The target is a peptidase inhibitor family I36 protein from Actinomycetes.

Target sequence: MTNLLIAAAVTGTALLGFTPTAAADNPLCPANTICVYKHANYAGGRFTYPAYTTGYDRFALRSYNTGGTIDNSISSVINNTDYRIEFRENWYIPCNGAMFTVFPHTEVNDLSQRSTFPPERIVNANDIFSCASIYV

Starting binder: QSRSKLSRRLDEYYDARFARRRRRGGGSSSSSSAAAVAAGFDDDELADAYERFRRILPETNRRSPSAVYSREQLDYYFREFLRALLERRR

Here is the predicted structure of the unmutated complex.
Amino acid sequence: MTNLLIAAAVTGTALLGFTPTAAADNPLCPANTICVYKHANYAGGRFTYPAYTTGYDRFALRSYNTGGTIDNSISSVINNTDYRIEFRENWYIPCNGAMFTVFPHTEVNDLSQRSTFPPERIVNANDIFSCASIYV
Amino acid sequence: QSRSKLSRRLDEYYDARFARRRRRGGGSSSSSSAAAVAAGFDDDELADAYERFRRILPETNRRSPSAVYSREQLDYYFREFLRALLERRR
């Protein structure tokens, strides 16, 4: 009884705290999907991975909704999923080469401002990826 | 399970990287590391960021049971997570 009363009251009070629930995901990308964009700042053509896409994907086989391949072309990314996507330089199974990771519920507005892993092979992350490893 | 092992590895990484060790300045090796990005966070913010990262990484790894993360990979992942948080502040 006491715990139930406290939980109900605290829940109501907690909603008045600093809980920015509405700003979790970028609405430019559908819920539970990953979107890649041709230009920085989520501009230009978009390609969307459906929810729960998993495994290795070859970018040369994918096109933006505006046409043109996403291969060696991605400049910004939104990840509105609960799993991470790992971008890699080379199409192989498994994908290999320079790596960049986009964590769940995060976004990268300009890959030209980012660098890849490993650090000794730091390259501009813009327009260099040909493969994704998606870890559902 | 493998989530528990990764969580322990993450805590070891974080302690080694961010522990307050004023007399241990010899390793001049963090210019492009998570430590460099962490300069944009005060201690409370960094601790909160780490707690979020600590939960997220094992969760996203549960379907990749053979994954082994070197300390260098953990540093890269945390760096990129911190950068993502800074980006959202804008």

Every structure and effect described here is a computational prediction, untested by experiment.

The first candidate, p.Phe53Ala, removes an aromatic ring from binder helix 3. The starting design has no reliable placement on the target, so none of its residues has contacts we can trust. The candidate scores below it and is also unplaced, leaving the start as the incumbent, our best design so far.

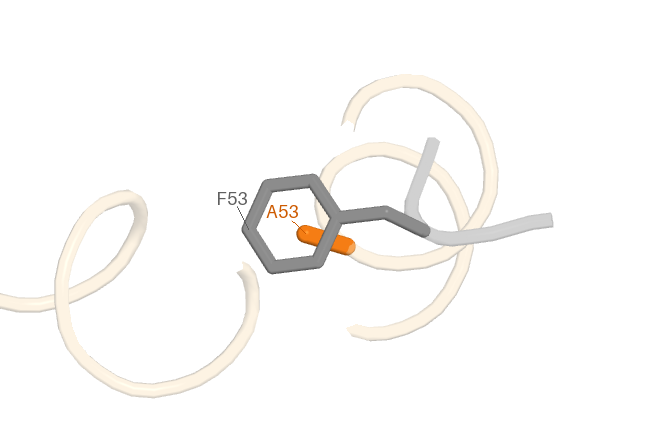
An overlay shows p.Phe53Ala with the old side chain gray and the new one orange; target residues, blue in close-ups, are too distant to appear. Dashes in these pictures mark polar contacts in a single prediction; the discussion ignores those that don't recur across predictions.

In helix 4, p.Glu87Pro replaces an acid with proline. The predicted effect is negative, and no binding mode emerges. Proline may disturb the helix, although no contacts support that explanation.

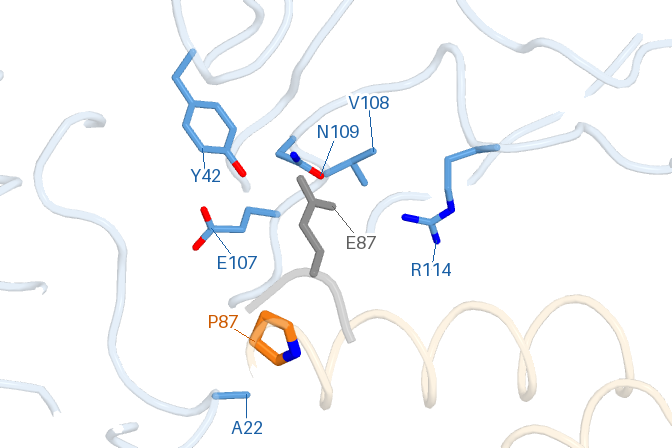
The p.Glu87Pro site appears with target residues including Glu107, Asn109 and Arg114.

Back in helix 3, p.Thr60Lys exchanges a small polar side chain for a long cationic one. This is computed to be unfavorable, with the docking too uncertain to say why.

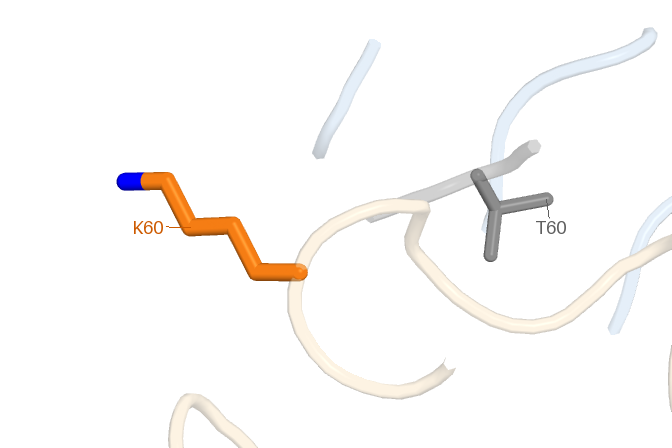
Superposed binders show p.Thr60Lys, with no target residue in range.

With p.Tyr76Arg, helix 4 trades a ring for a positive charge. Predicted affinity decreases, and the binder still finds no definite site.

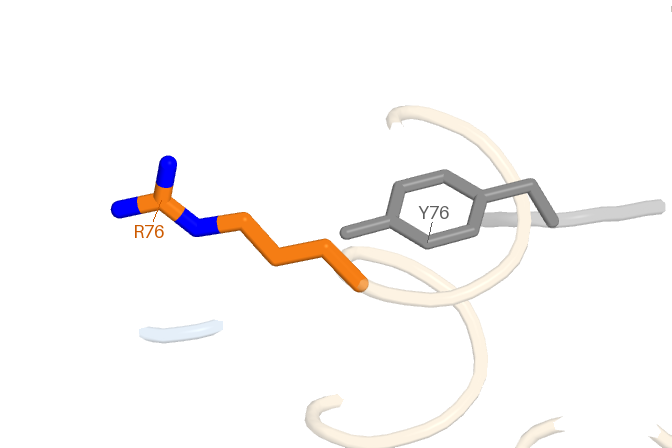
The overlay of p.Tyr76Arg has no target residue near enough to draw.

Pairing p.Tyr76Ile with p.Arg88Leu puts two aliphatic side chains on helix 4. The candidate scores below the incumbent, and there is no trustworthy interface from which to apportion the loss.

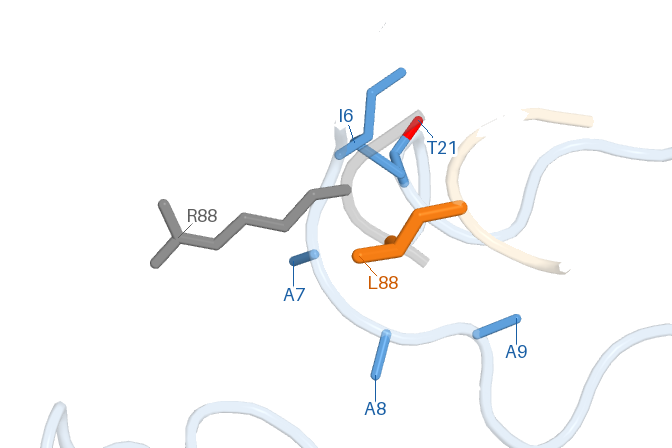
An overlay shows p.Arg88Leu near target Ile6, Ala7, Ala8, Ala9 and Thr21.

The same helix receives two large rings in p.Tyr77Trp and p.Arg88Trp. Together they are predicted to diminish binding. The extra aromatic surface does not settle the binder's position.

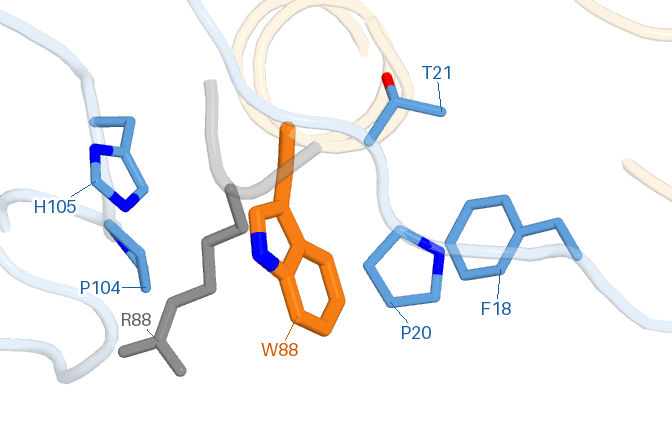
Target Phe18, Pro20, Thr21, Pro104 and His105 accompany the overlay of p.Arg88Trp.

A charge reversal in helix 4, p.Glu80Lys, comes next. Its predicted effect is negative, and with the placement unresolved, we cannot blame a particular target charge.

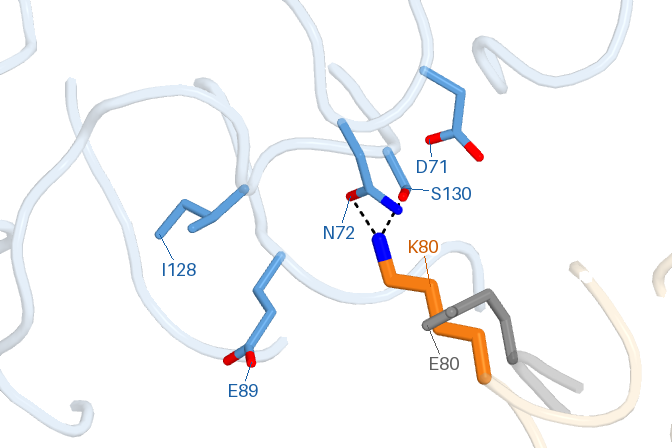
The superposed p.Glu80Lys site is drawn with target residues including Asp71, Asn72 and Glu89.

Two turns along, p.Glu87Arg also turns an acid into a base. Predicted affinity decreases, again without a dependable complex to interpret.

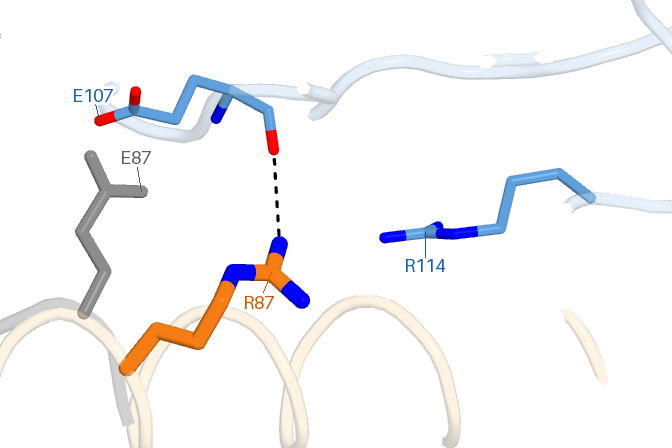
An overlay shows p.Glu87Arg beside target Glu107 and Arg114.

Another candidate combines p.Asn61Lys in helix 3 with p.Arg83Tyr in helix 4. The pair is computed to be unfavorable, and the uncertain docking offers no reason.

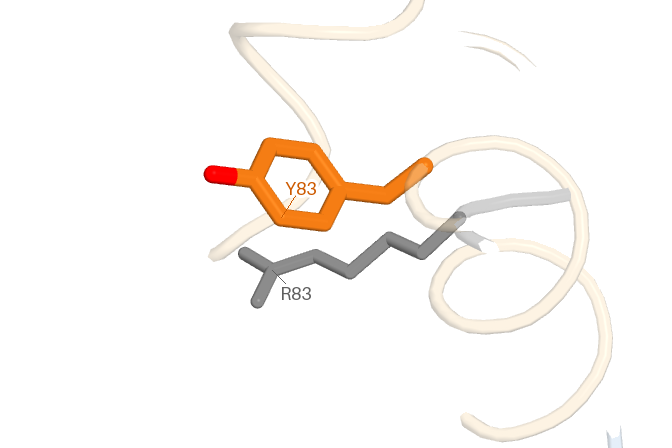
Superposed binders show p.Arg83Tyr without any nearby target residue.

Both p.Tyr77Asn and p.Glu80Asp shorten side chains on helix 4, the latter keeping its charge. This candidate scores below the incumbent and yields no reliable contacts.

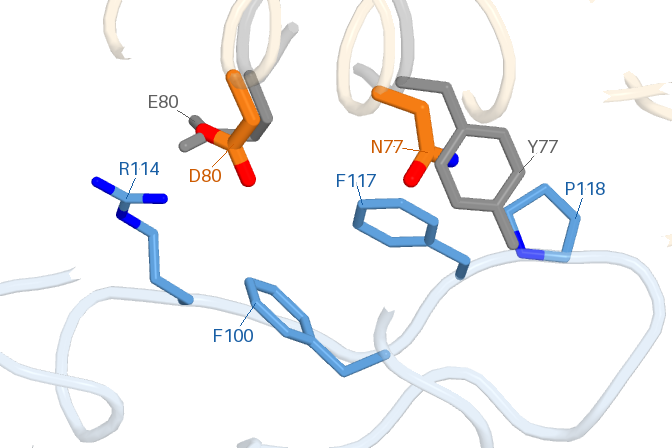
The overlay of p.Tyr77Asn and p.Glu80Asp includes target Phe100, Arg114, Phe117 and Pro118.

Farther along helix 4, p.Ala84Gly and p.Glu87Asp each trim one carbon from a residue with no established partner. Predicted affinity increases greatly, and the double mutant becomes the incumbent. The binder now has a defined site. Its Gly84 makes a backbone-to-backbone hydrogen bond with Glu107 in a target strand. Its Asp87 rests against target Glu107 and Asn109, hydrogen-bonds to both the backbone and side chain of that asparagine, and forms a salt bridge with target Arg114. Losing the methyl group plausibly lets the helix approach the strand, while the shorter acid may fit the polar site beside it. Neither mutation is tested alone, so the gain belongs to the pair.

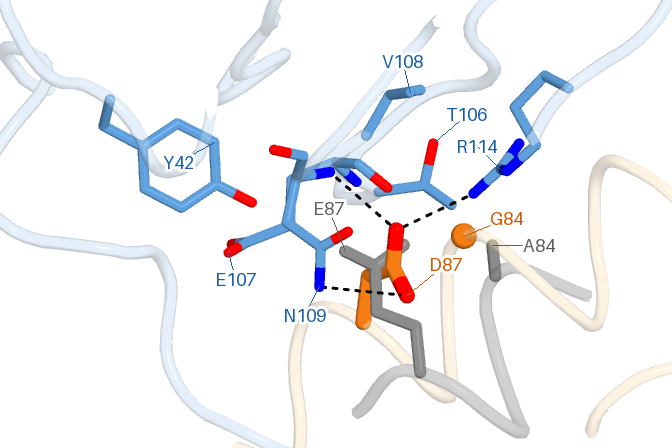
Mutations p.Ala84Gly and p.Glu87Asp appear with target residues including Thr106, Glu107, Asn109 and Arg114.

On this background, p.Asn61Leu replaces a helix 3 amide that hydrogen-bonds to target Arg84. The mutation is predicted to diminish binding. Leucine's side chain cannot make that bond and finds no lasting contact, so the cost may come from the lost bond or from leaving a hydrophobic group without a partner.

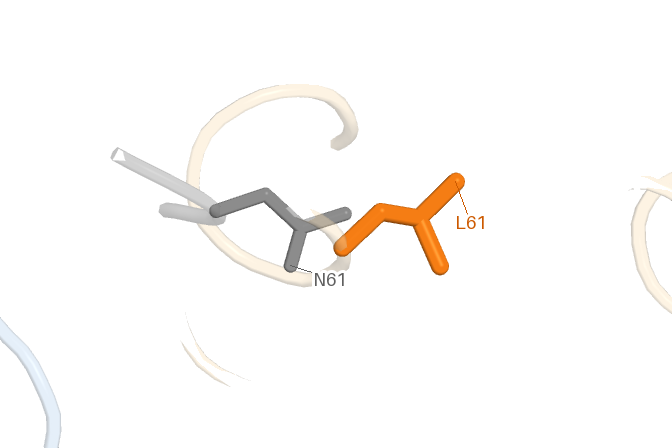
An overlay shows p.Asn61Leu, with no target residue close enough to include.

Near the end of helix 4, p.Arg89Leu changes an arginine that only grazes target Ala23. The predicted effect is strongly negative, and the binder loses its defined placement. So faint a contact does not explain so large a loss.

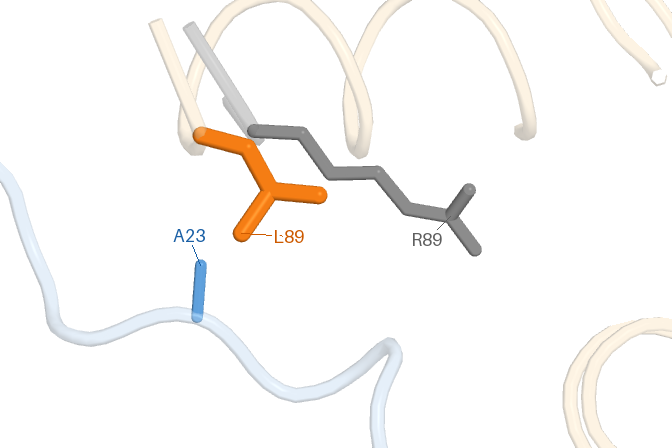
The p.Arg89Leu site is shown beside target Ala23.

In helix 3, p.Leu57Met alters a leucine lying against Phe103 in a target loop. Predicted affinity is essentially unchanged, and the incumbent stays. Methionine has no consistent target contact, and the bond from binder Asn61 to target Arg84 also disappears, suggesting that neither interaction is critical.

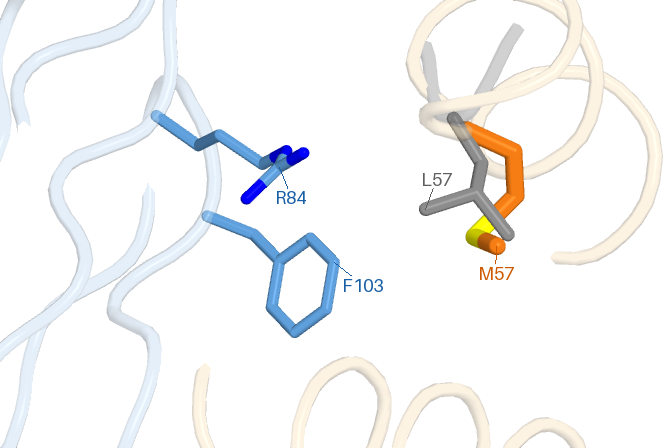
Target Arg84 and Phe103 are drawn around p.Leu57Met.

Next, p.Phe81Leu and p.Arg89Ala come together in helix 4. The phenylalanine sits against target Phe103 and Thr106, while the arginine brushes target Ala23. The candidate scores far below the incumbent and no longer docks convincingly. Losing the ring may matter, but replacing binder Arg89 with leucine is by itself very costly, so either mutation could be responsible.

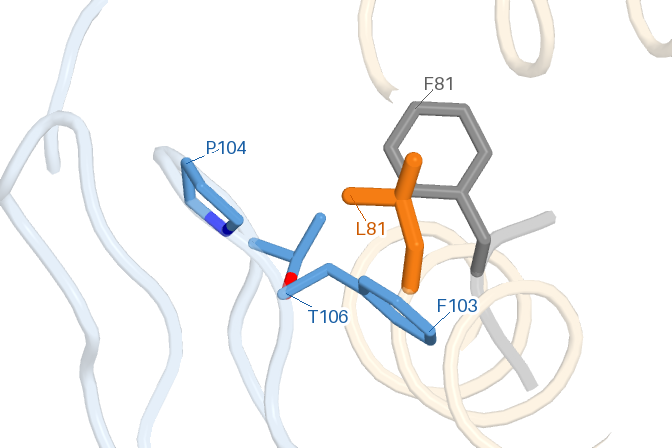
Laid onto the earlier pose, p.Phe81Leu is shown with target Phe103, Pro104 and Thr106.

Earlier in helix 4, p.Gln73Glu changes a residue touching target Phe117, and the accompanying p.Tyr77Ile changes one spanning target Met99 and Phe103. The combination is computed to be highly unfavorable. Binder Glu73 still meets Phe117, but binder Ile77 keeps only the Phe103 contact. Elsewhere, binder Ile56 gains packing with target Phe103 and binder Asp87 with target Val108, while hydrogen bonds from binder Asn61 to target Arg84 and from Asp87 to the target Asn109 side chain are lost. A charge beside an aromatic ring and poorer coverage of a hydrophobic patch are both plausible costs, which this pair cannot separate.

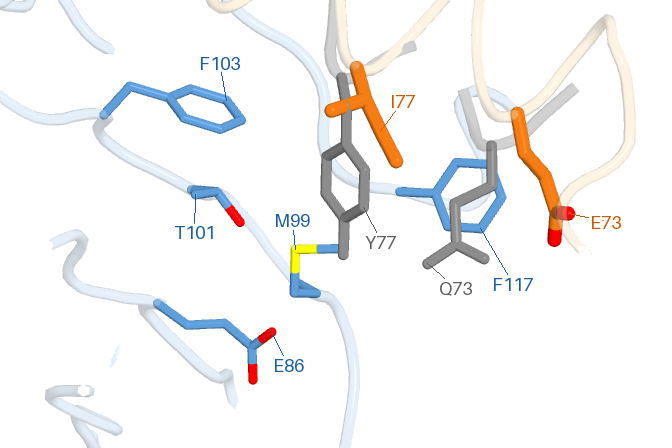
Mutations p.Gln73Glu and p.Tyr77Ile appear with target residues including Met99, Phe103 and Phe117.

The single mutation p.Gln73Leu revisits the glutamine against target Phe117. It is predicted to boost binding and joins the incumbent. Leucine keeps that contact, binder Tyr76 gains packing against target Met99, and binder Tyr77 reaches target Thr101. A nonpolar side chain probably suits the phenyl ring better than an amide or acid does. The bond between binder Asn61 and target Arg84 is lost here too, which argues against its loss alone explaining p.Asn61Leu.

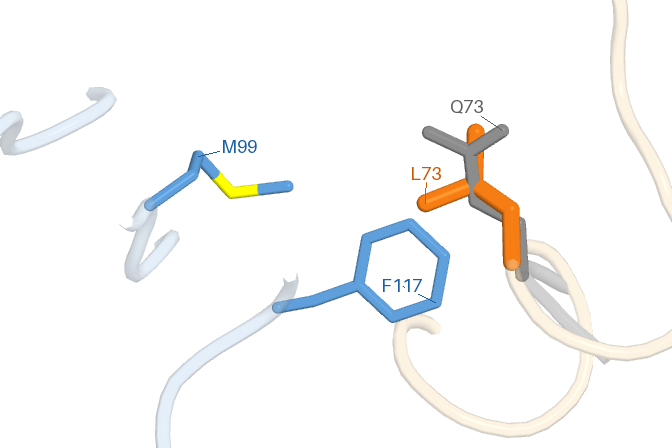
Target Met99 and Phe117 are shown with p.Gln73Leu.

With p.Leu85Tyr, a helix 4 residue in marginal contact with target Thr106 becomes aromatic. Predicted affinity decreases sharply, and the binding mode becomes uncertain. The ring may be too bulky next to binder Gly84, where the backbones come close, though the contacts do not establish a clash.

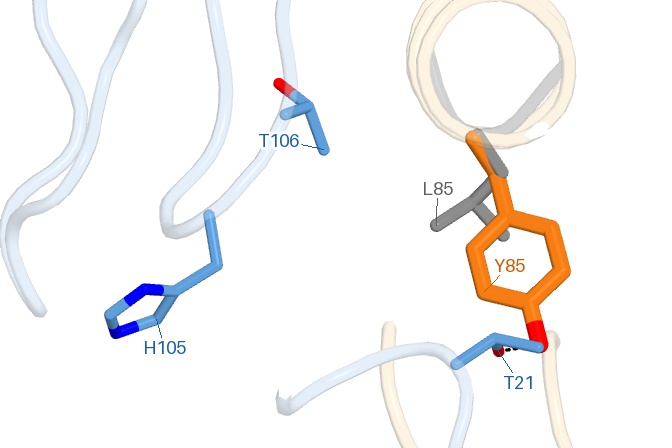
The p.Leu85Tyr site appears with target Thr21, His105 and Thr106.

One turn back, p.Phe81Tyr adds a hydroxyl to the ring contacting target Phe103 and Thr106. The predicted effect is positive, making this candidate the incumbent. Tyrosine keeps both partners. Binder Arg63 gains a hydrogen bond to the backbone of target Val136, and the backbone bond from binder Gly84 to target Glu107 is registered anew. Meanwhile, binder Tyr77 leaves target Thr101, and binder Arg88 loses packing with target Asp25 and a hydrogen bond to target Asn80. The hydroxyl has no evident bonding partner on the target, so the benefit may come from a small resettling of the interface.

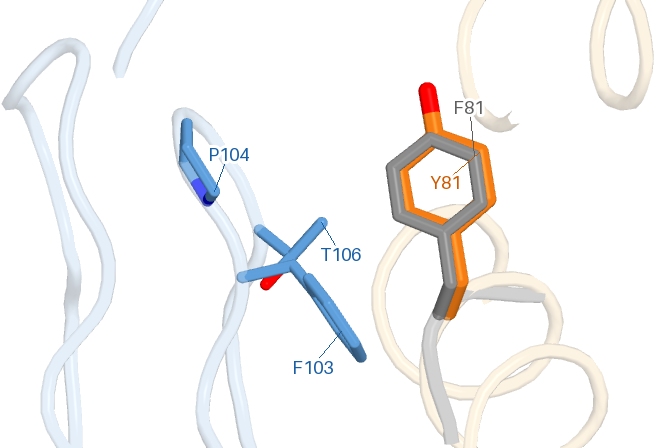
Target Phe103, Pro104 and Thr106 surround p.Phe81Tyr.

The best design overall carries p.Gln73Leu, p.Phe81Tyr, p.Ala84Gly and p.Glu87Asp. It scores far above the start and has a confidently predicted interface.

Final binder: QSRSKLSRRLDEYYDARFARRRRRGGGSSSSSSAAAVAAGFDDDELADAYERFRRILPETNRRSPSAVYSRELLDYYFREYLRGLLDRRR

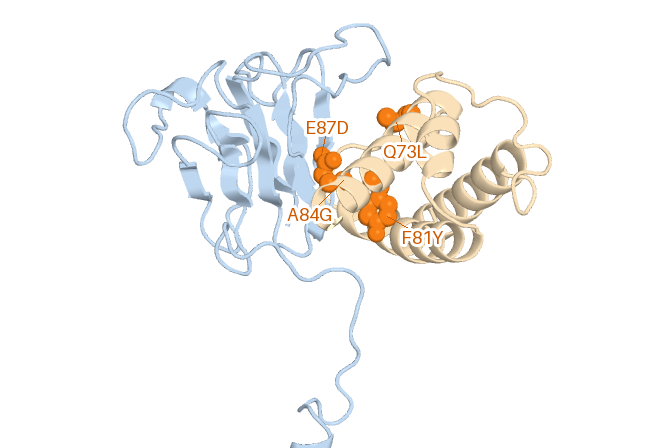
The whole final complex shows the target in pale blue, the binder in pale orange and the side chains that differ from the start as orange spheres.

For this target, the predictions favor a helix laid close to the strand containing target Glu107. The largest gain comes from pairing glycine at binder position 84, whose backbone bonds to that strand, with aspartate at 87, which engages target Asn109 and Arg114. Along the same helix, they favor nonpolar leucine at 73 against target Phe117 and tyrosine at 81 against target Phe103 and Thr106. The binder's aromatic Tyr76 and Tyr77 cover target Met99, and Tyr76 also bonds to the target backbone at Met99 and Ser115.

Other positions contribute modelled contacts whose individual worth is less certain. Binder Glu80 forms a salt bridge with target Arg114, while binder Arg88 pairs with target Asp25 and bonds to the target backbone at Ala23, Ala24 and His105. From helix 3, binder Phe53, Ile56 and Leu57 give hydrophobic cover to target Phe103 and Pro104, and in the following loop binder Arg63 and Ser64 bond to target Val136 and Arg84, respectively.

The predictions disfavor tyrosine at binder position 85, leucine at 61, an acid at 73 combined with loss of the ring at 77, and, in the starting background, proline or arginine at 87. They also favor keeping binder Arg89, even though its slight contact with the target does not reveal why.